Q: How does a binder grip a helical surface where an exposed tryptophan and several aliphatic side chains lie among charged groups? That is the problem posed by this site on a bacterial rubrerythrin diiron-binding domain-containing protein.

The target is: MPTVFTAREIAESAVEKEMKRRDFYANVTKLSTDPEMAKLFEFLTAEEDRHVATFKKLRDQVPVEEVRPEEYDADMQAYMDSVVEERLYSKIDSKDFVQNAIEAKDVFRLAIALEKDAILFFWEFLPYVNDKDKKLVRTLIDEEKGHIRLLWKMKQELGQ

The starting minibinder, 75 residues long, is: DKERAIRILAGMVEYLKEQNGDDDEELAEKLLKLGEEKISEADSDEEAYDTLMEMIDYFIDDGKFEEIIEKIEEL

This is the structural model for those sequences.
């Protein structure tokens, strides 16, 4: 049975994912021994903090759907258990995981994937946003594009 | 979930219309239809997601509708 989500549930999931990205970037900042890498991820942490606050505001403006919340509980669980969630989000808030990713030179690949996933969620949410706030969501998308370009550049510079 | 992937695709097309201007409505409709066909061909939610992630790569380069359509037709 296909998963059906309300706009509010999409927004809640996006806030949760934004917070996990922020925590991942903060851990990279703390654990990296490369000062330029630490500077980039400190900047990204601050950017994600701002995005969390902005998206919480947008979430709170979405009307709560009255349609069958209990019917959607199982659908939300299936969404949270998806291969995408397992692959990207299951352990990125763990310091041990982040340490291993740094040692394996895998941090940039993970960060780029997380930024791409953010864009997917913002696109999914965009049709539900009030017309006057759509520009704000588009700005968030443009900022995530910029983050990907910065990450790609440093990934190449460090040979990772 | 193909329905989720199609919703995401619709958002992508809406975003690109604003970036490219309104005179690309025909290409926007073509991109949406082509993307829906590719997502419908996916055998799993994972394949549908991977298709979308591949489309993002074309999007990151600030490609126009026509260029993105060509890349998706190769999928």
């Amino acid at each position: 049975m296909p998963t059906v989500f309300t706009a509010r549930e999409i927004a809640e999931s996006a806030v949760e994912k934004e917070m996990k990205r922020r925590d991942f970037y903060a851990n990279v900042t703390k654990l990296s021994t490369d000062p330029e890498m630490a500077k980039l991820f400190e900047f990204l942490t601050a950017e994600e903090d701002r995005h969390v606050a902005t998206f919480k505001k947008l979430r709170d403006q979405v009307p709560v759907e009255e349609v069958r919340p209990e019917e959607y509980d199982a659908d939300m669980q299936a969404y949270m258990d998806s291969v995408v969630e397992e692959r990207l989000y299951s352990k990125i808030d763990s310091k041990d995981f982040v340490q291993n990713a740094i040692e394996a030179k895998d941090v940039f690949r993970l960060a780029i994937a997380l930024e791409k996933d953010a864009i997917l969620f913002f696109w999914e949410f965009l049709p539900y946003v009030n017309d006057k706030d759509k520009k704000l969501v588009r700005t968030l998308i443009d900022e995530e594009k910029g983050h990907i370009r910065l990450l790609w550049k440093m990934k190449q510079e460090l040979g990772q | 979930d193909k329905e989720r992937a199609i919703r995401i695709l619709a958002g992508m097309v809406e975003y690109l219309k604003e970036q490219n201007g309104d005179d690309d409505e025909e290409l926007a409709e073509k991109l949406l239809k082509l993307g829906e066909e590719k997502i419908s061909e996916a055998d799993s939610d994972e394949e549908a997601y991977d298709t979308l992630m591949e489309m993002i790569d074309y999007f990151i380069d600030d490609g126009k509708f026509e260029e993105i359509i060509e890349k998706i037709e190769e999928l």

A: It has to cover the nonpolar patch while leaving nearby charges a partner or access to water. Here binder helices 1 and 3 lie across the region around target Trp123. All structures and binding changes are computed predictions, not laboratory measurements. Each mutant is compared with the baseline, the best design so far.

Q: What happens with isoleucine 8 to asparagine and tyrosine 15 to asparagine, both in helix 1?

A: The mutant is predicted to bind worse. Ile8 lies against target Leu120, Trp123 and Glu124, whereas Asn8 keeps only Leu120. Asn15 still meets target Trp123 and hydrogen-bonds to Arg138, but gives up Ile141 and the bond to Asp142. The smaller polar residues probably cover the patch less well.

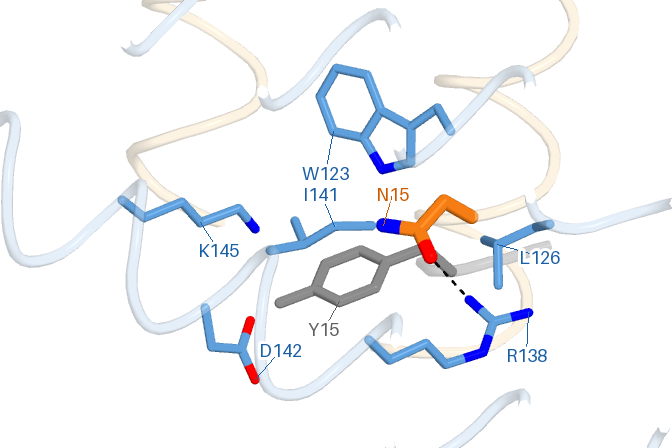
Tyrosine 15 to asparagine, with the old side chain gray, the new one orange, and target residues including Trp123, Arg138 and Asp142 blue. The close-ups each come from a single predicted structure, whose polar contacts are dashed; the text follows the consensus of the predictions, so the two can differ.

Q: And methionine 53 to aspartate with isoleucine 60 to valine, in helix 3?

A: This pair is predicted to stabilize the complex and becomes the baseline. Asp53 gives up methionine's contacts with target Ala113 and Leu120 but forms a salt bridge to Lys116. Val60 keeps isoleucine's contacts and adds packing against target Arg149 and Trp152. Either gain could outweigh the contacts that binder Glu46 and Tyr49 lose.

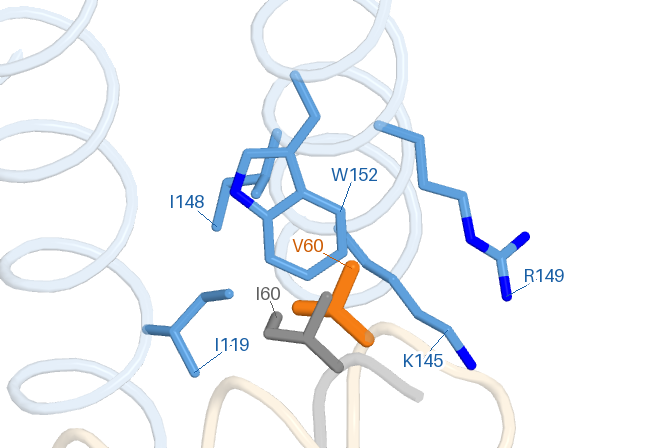
Isoleucine 60 to valine, with target Lys145, Ile148, Arg149 and Trp152.

Q: What about arginine 4 to histidine and glutamate 18 to methionine?

A: Predicted binding is far worse. In the baseline, these helix 1 residues supply a salt bridge to target Glu124 and a contact with Arg138, respectively. Removing complementary charges may be the cause, but the mutant cannot be placed reliably.

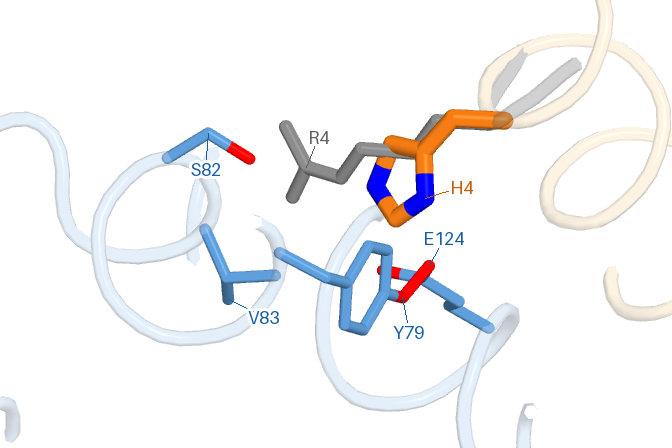
Arginine 4 to histidine, overlaid on the baseline pose, with target Tyr79, Val83 and Glu124.

Q: Glycine 11 to lysine, glutamine 19 to tyrosine and valine 60 to isoleucine?

A: They are predicted to destabilize the complex greatly, leaving no trustworthy arrangement. Gly11, in helix 1, just grazes target Trp123, Leu126 and Pro127, so lysine may lack room, although the other mutations could contribute.

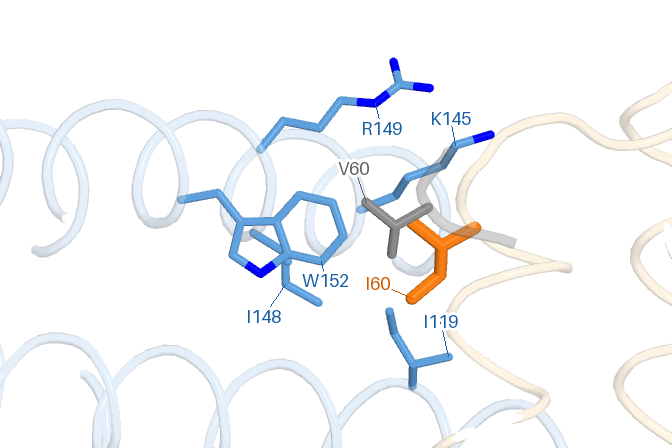
Valine 60 to isoleucine, overlaid on the baseline pose, with target Ile148, Arg149 and Trp152.

Q: How about phenylalanine 59 to methionine, aspartate 61 to phenylalanine and glycine 63 to aspartate?

A: This mutant is predicted to bind better, and all three mutations carry forward. At the end of helix 3, Met59 touches fewer residues than phenylalanine but keeps target Trp123 and adds a backbone hydrogen bond with Lys145. Phe61 rests against target Arg149, while Asp63, in the following loop, takes over binder Asp62's salt bridge to target Lys145. Binder Tyr15 also gains a hydrogen bond to that lysine, suggesting a better collective fit around it.

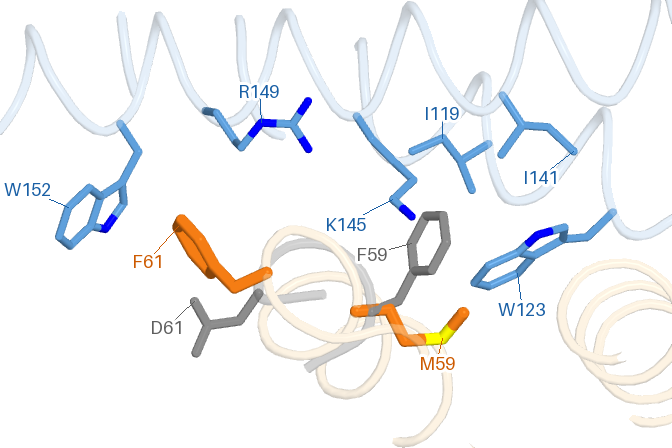
Phenylalanine 59 to methionine and aspartate 61 to phenylalanine, with target Trp123, Lys145 and Arg149.

Q: Glutamine 19 to phenylalanine, valine 60 to isoleucine and phenylalanine 61 to aspartate?

A: The complex is predicted to be much less stable. Positions 60 and 61 both lose their packing against target Arg149, the binder shifts, and helix 1 contacts loosen. Phe19, like glutamine, only brushes target Asp142, so the damage plausibly starts in helix 3.

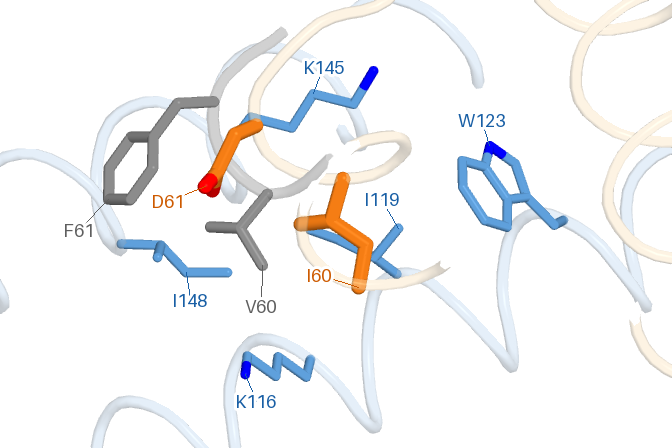
Valine 60 to isoleucine and phenylalanine 61 to aspartate, with the baseline overlaid on the new pose near target Ile119, Lys145 and Ile148.

Q: What do isoleucine 8 to proline and aspartate 57 to tyrosine do?

A: They are predicted to destabilize the complex strongly. Pro8 still reaches target Leu120 and Trp123, but proline tends to distort helices. Tyr57 lies against target Ile112 and Lys116 without aspartate's salt bridge. The binder moves, and its Arg4 separates from target Glu124.

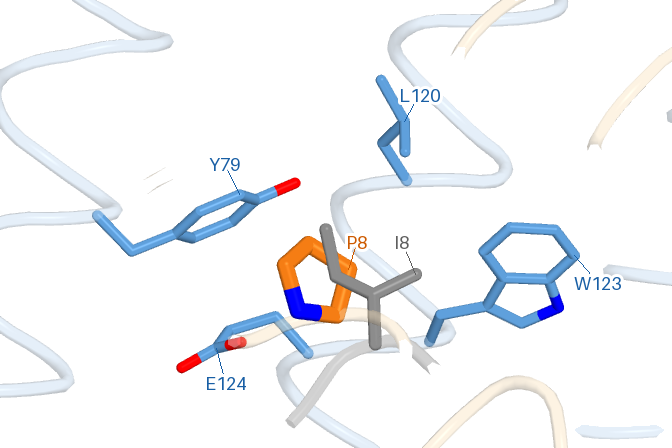
Isoleucine 8 to proline, with target Tyr79, Leu120, Trp123 and Glu124.

Q: Arginine 4 to isoleucine with tyrosine 15 to arginine?

A: That mutant is predicted to bind far worse. It docks differently, with Ile4 against target Asp75, and Arg15 taking over the salt bridge to target Glu124 while sitting near the like-charged Arg68. Helix 1 seems to have lost two anchors.

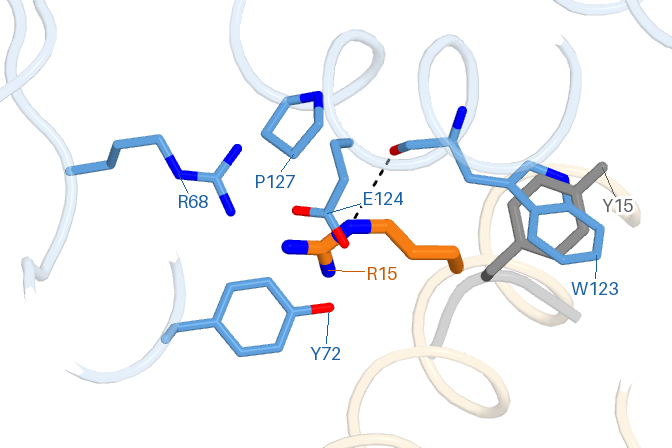
Tyrosine 15 to arginine, with the baseline overlaid on the new pose near target Arg68, Trp123 and Glu124.

Q: And isoleucine 8 to leucine with aspartate 57 to glycine?

A: Predicted binding falls sharply. Leu8 picks up target Tyr79 but loses Trp123, and Gly57 cannot form the salt bridge to target Lys116. Glycine may also loosen helix 3, where Ile56 loses contact with target Ile119.

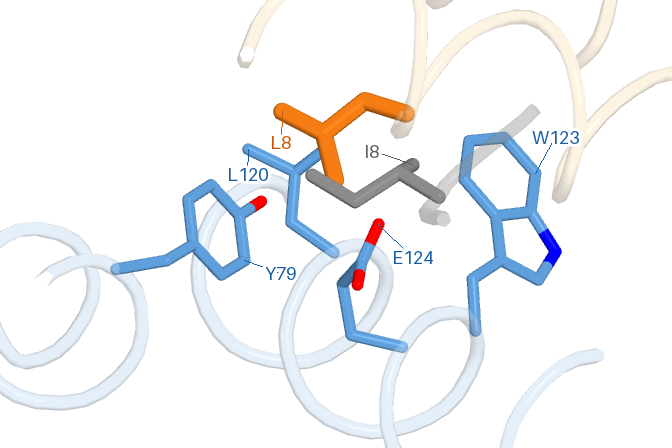
Isoleucine 8 to leucine, with target Tyr79, Leu120 and Trp123.

Q: Glutamine 19 to tyrosine and glutamate 67 to lysine?

A: These are predicted to destabilize the complex considerably. Tyr19 gains packing against target Arg138, but the binder shifts and its Glu14 leaves target Leu126 and Lys134. Position 67, in helix 4, has no consistent target contact either way. Accommodating the ring may displace helix 1.

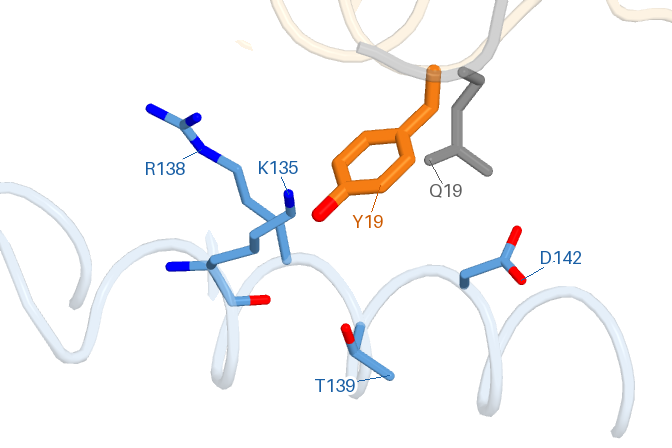
Glutamine 19 to tyrosine, with target Arg138 and Asp142.

Q: What about arginine 4 to lysine, arginine 7 to valine and tyrosine 15 to aspartate?

A: The mutant is predicted to bind much worse. Both arginines pair with target Glu124, and neither replacement holds the target, even though lysine keeps the charge. In the shifted pose Asp15 forms a salt bridge with target Arg138, apparently too little compensation.

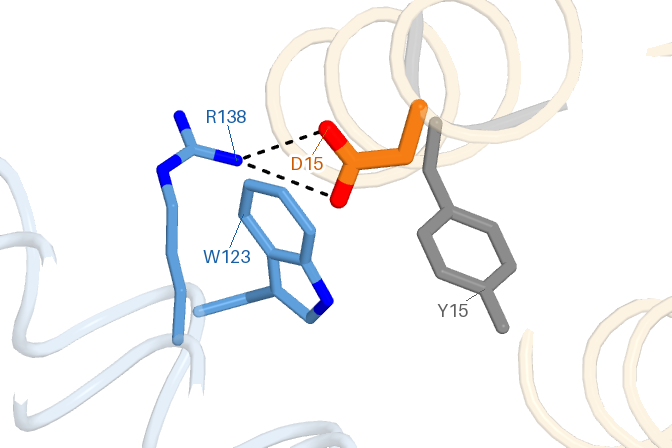
Tyrosine 15 to aspartate, with the baseline overlaid on the new pose near target Trp123 and Arg138.

Q: Glycine 11 to glutamate and glutamate 54 to tyrosine?

A: The pair is predicted to bind worse. Glu11 adds packing against target Trp123 and Pro127, while Tyr54 finds no lasting partner. However, binder Arg7 and Glu14 lose their salt bridges, so filling the space at position 11 may disturb its neighbours.

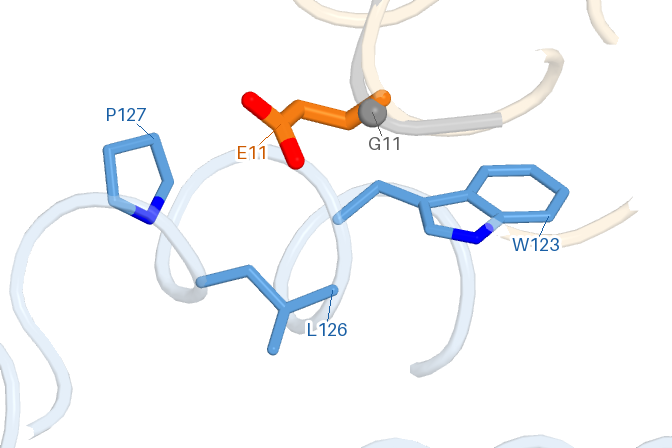
Glycine 11 to glutamate, with target Trp123, Leu126 and Pro127.

Q: How do glutamate 14 to aspartate, tyrosine 15 to phenylalanine and leucine 52 to tyrosine fare?

A: They are predicted to destabilize the complex severely. With no dependable pose, the reasons are conjecture: aspartate may fall short of target Lys134, phenylalanine lacks the hydroxyl that bonds to target Asp142 and Lys145, and Tyr52 adds bulk to helix 3.

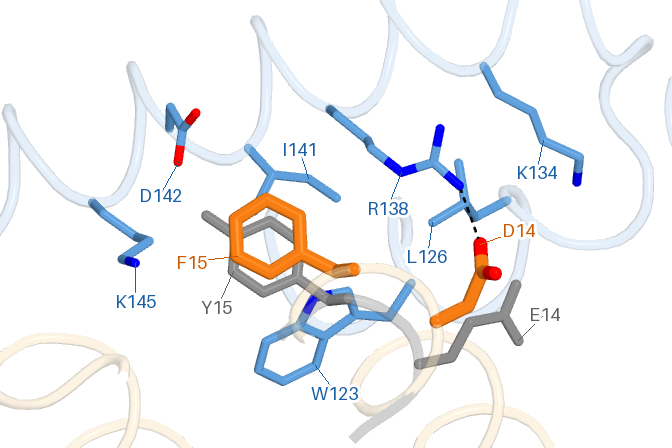
Tyrosine 15 to phenylalanine and glutamate 14 to aspartate, with target Lys134, Asp142 and Lys145.

Q: Methionine 12 to arginine with glutamate 14 to aspartate?

A: Binding is predicted to be far worse, and the binder's placement is uncertain. Met12 sits against target Trp123, so arginine would bring a charge into the nonpolar patch, while the shorter Asp14 may weaken the link to target Lys134.

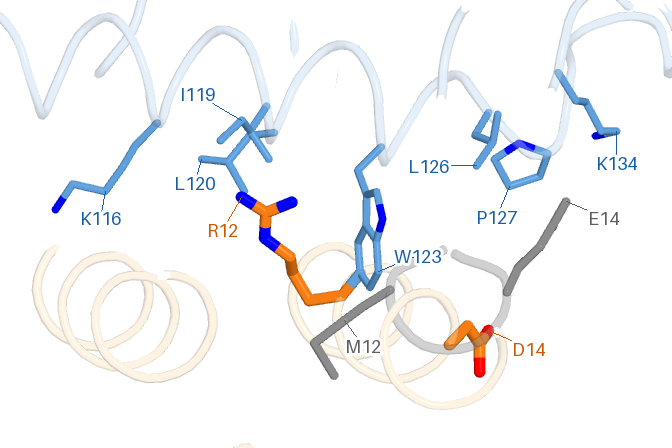
Methionine 12 to arginine and glutamate 14 to aspartate, with target Trp123, Leu126 and Lys134.

Q: Alanine 10 to proline and tyrosine 49 to asparagine?

A: This mutant is predicted to bind worse. Neither position grips the target before or after, so their own contacts do not explain it. Proline may strain helix 1, and binder Arg4 and Ile56 both lose some packing.

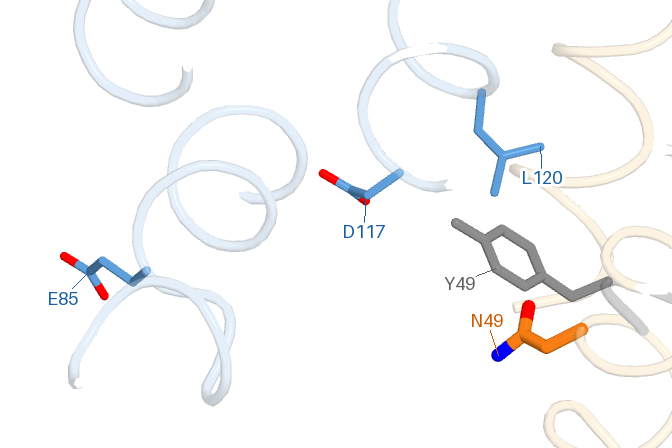
Tyrosine 49 to asparagine, with target Glu85, Asp117 and Leu120.

Q: What follows from methionine 12 to isoleucine, tyrosine 15 to alanine and aspartate 53 to glutamine?

A: A large predicted destabilization. Of tyrosine's partners, Ala15 keeps only target Trp123, and neutral Gln53 loses the salt bridge to target Lys116. The binder adopts another pose, perhaps for lack of those restraints, with Ile12 touching target Met76 and Trp123.

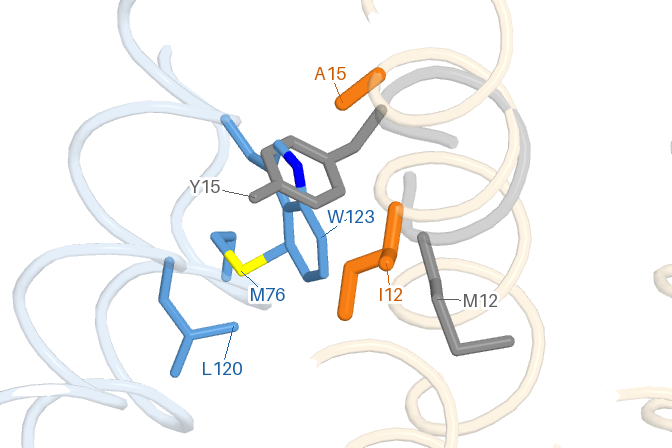
Tyrosine 15 to alanine and methionine 12 to isoleucine, with the baseline overlaid on the new pose near target Met76 and Trp123.

Q: Tyrosine 15 to leucine and glutamine 19 to histidine?

A: The mutant is predicted to bind far worse, with no reliable docking. Leucine is nonpolar but cannot reproduce tyrosine's hydrogen bonds to target Asp142 and Lys145. That seems the likelier cause, since Gln19 hardly meets the target.

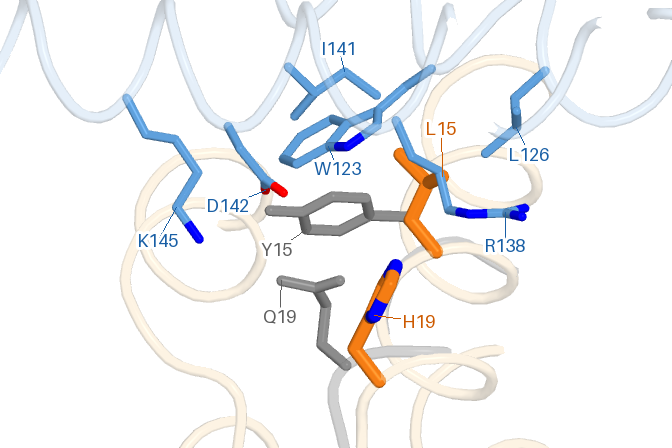
Tyrosine 15 to leucine and glutamine 19 to histidine, overlaid on the baseline pose, with target Trp123, Asp142 and Lys145.

Q: And arginine 4 to phenylalanine, isoleucine 8 to histidine and phenylalanine 61 to tyrosine?

A: Together they are predicted to destabilize the complex greatly. As the binder shifts, Phe4 meets target Asp75, Met76 and Tyr79 but loses Glu124, and His8 retains only target Leu120. Tyr61 adds target Trp152, which apparently cannot offset the losses along helix 1.

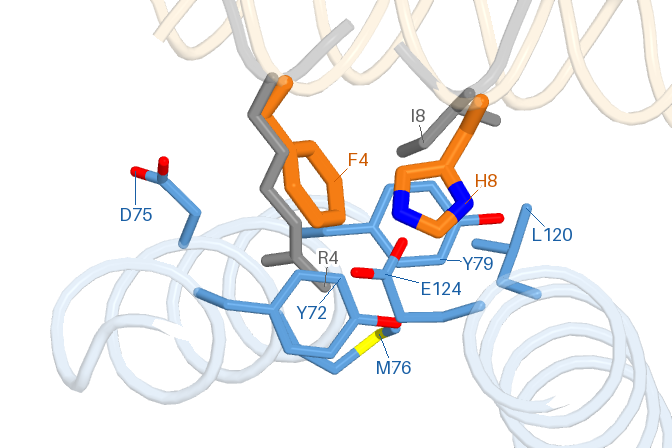
Arginine 4 to phenylalanine and isoleucine 8 to histidine, with the baseline overlaid on the new pose near target Met76, Tyr79 and Leu120.

Q: Arginine 7 to leucine, methionine 12 to glutamine and aspartate 57 to glutamate?

A: Predicted binding is much worse, and no credible pose emerges. Leu7 cannot form a salt bridge with target Glu124, Gln12 would put a polar group by target Trp123, and Glu57 lengthens the acid facing target Lys116. Any of these might contribute.

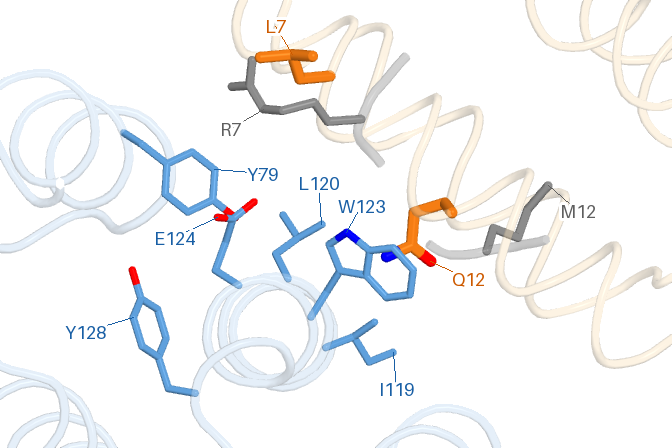
Arginine 7 to leucine and methionine 12 to glutamine, with target Trp123 and Glu124.

Q: Which design comes out best overall?

A: The one combining methionine 53 to aspartate, phenylalanine 59 to methionine, isoleucine 60 to valine, aspartate 61 to phenylalanine and glycine 63 to aspartate. It is predicted to bind far better than the start, with a confidently modelled interface.

Its sequence is: DKERAIRILAGMVEYLKEQNGDDDEELAEKLLKLGEEKISEADSDEEAYDTLDEMIDYMVFDDKFEEIIEKIEEL

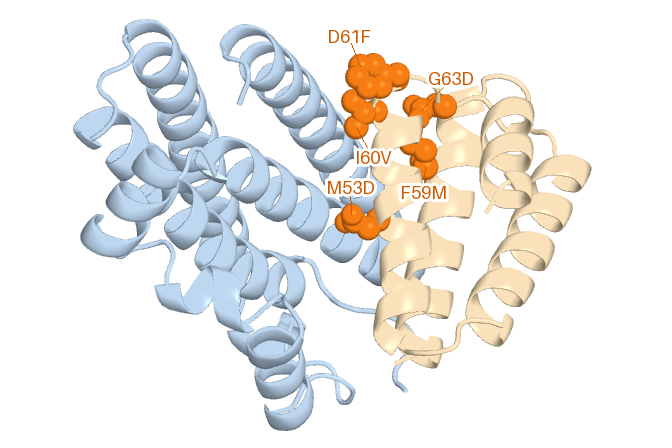
The whole final complex, with the target pale blue, the binder pale orange and side chains that differ from the start as orange spheres.

Q: So what does this target want from a binder?

A: The predictions favor a nonpolar centre, with binder Ile8, Met12, Ile56 and Met59 around target Trp123. Binder Tyr15 joins them, offering both a ring for packing and a hydroxyl for target Asp142 and Lys145. At the end of helix 3, they favor compact Val60 and aromatic Phe61 against target Arg149.

Around that centre they favor matched charges: binder Arg4 and Arg7 for target Glu124, binder Glu14 for target Lys134, binder Asp53 and Asp57 for target Lys116, and binder Asp63 for target Lys145.

They disfavor mutants that replace Tyr15 or Ile8, remove those charge pairs, put proline in helix 1, or enlarge positions 11 and 19. Because every mutant combines mutations, each single-position preference remains an inference. Still, a new contact repeatedly fails to improve predicted binding when helix 1 loses its existing hold.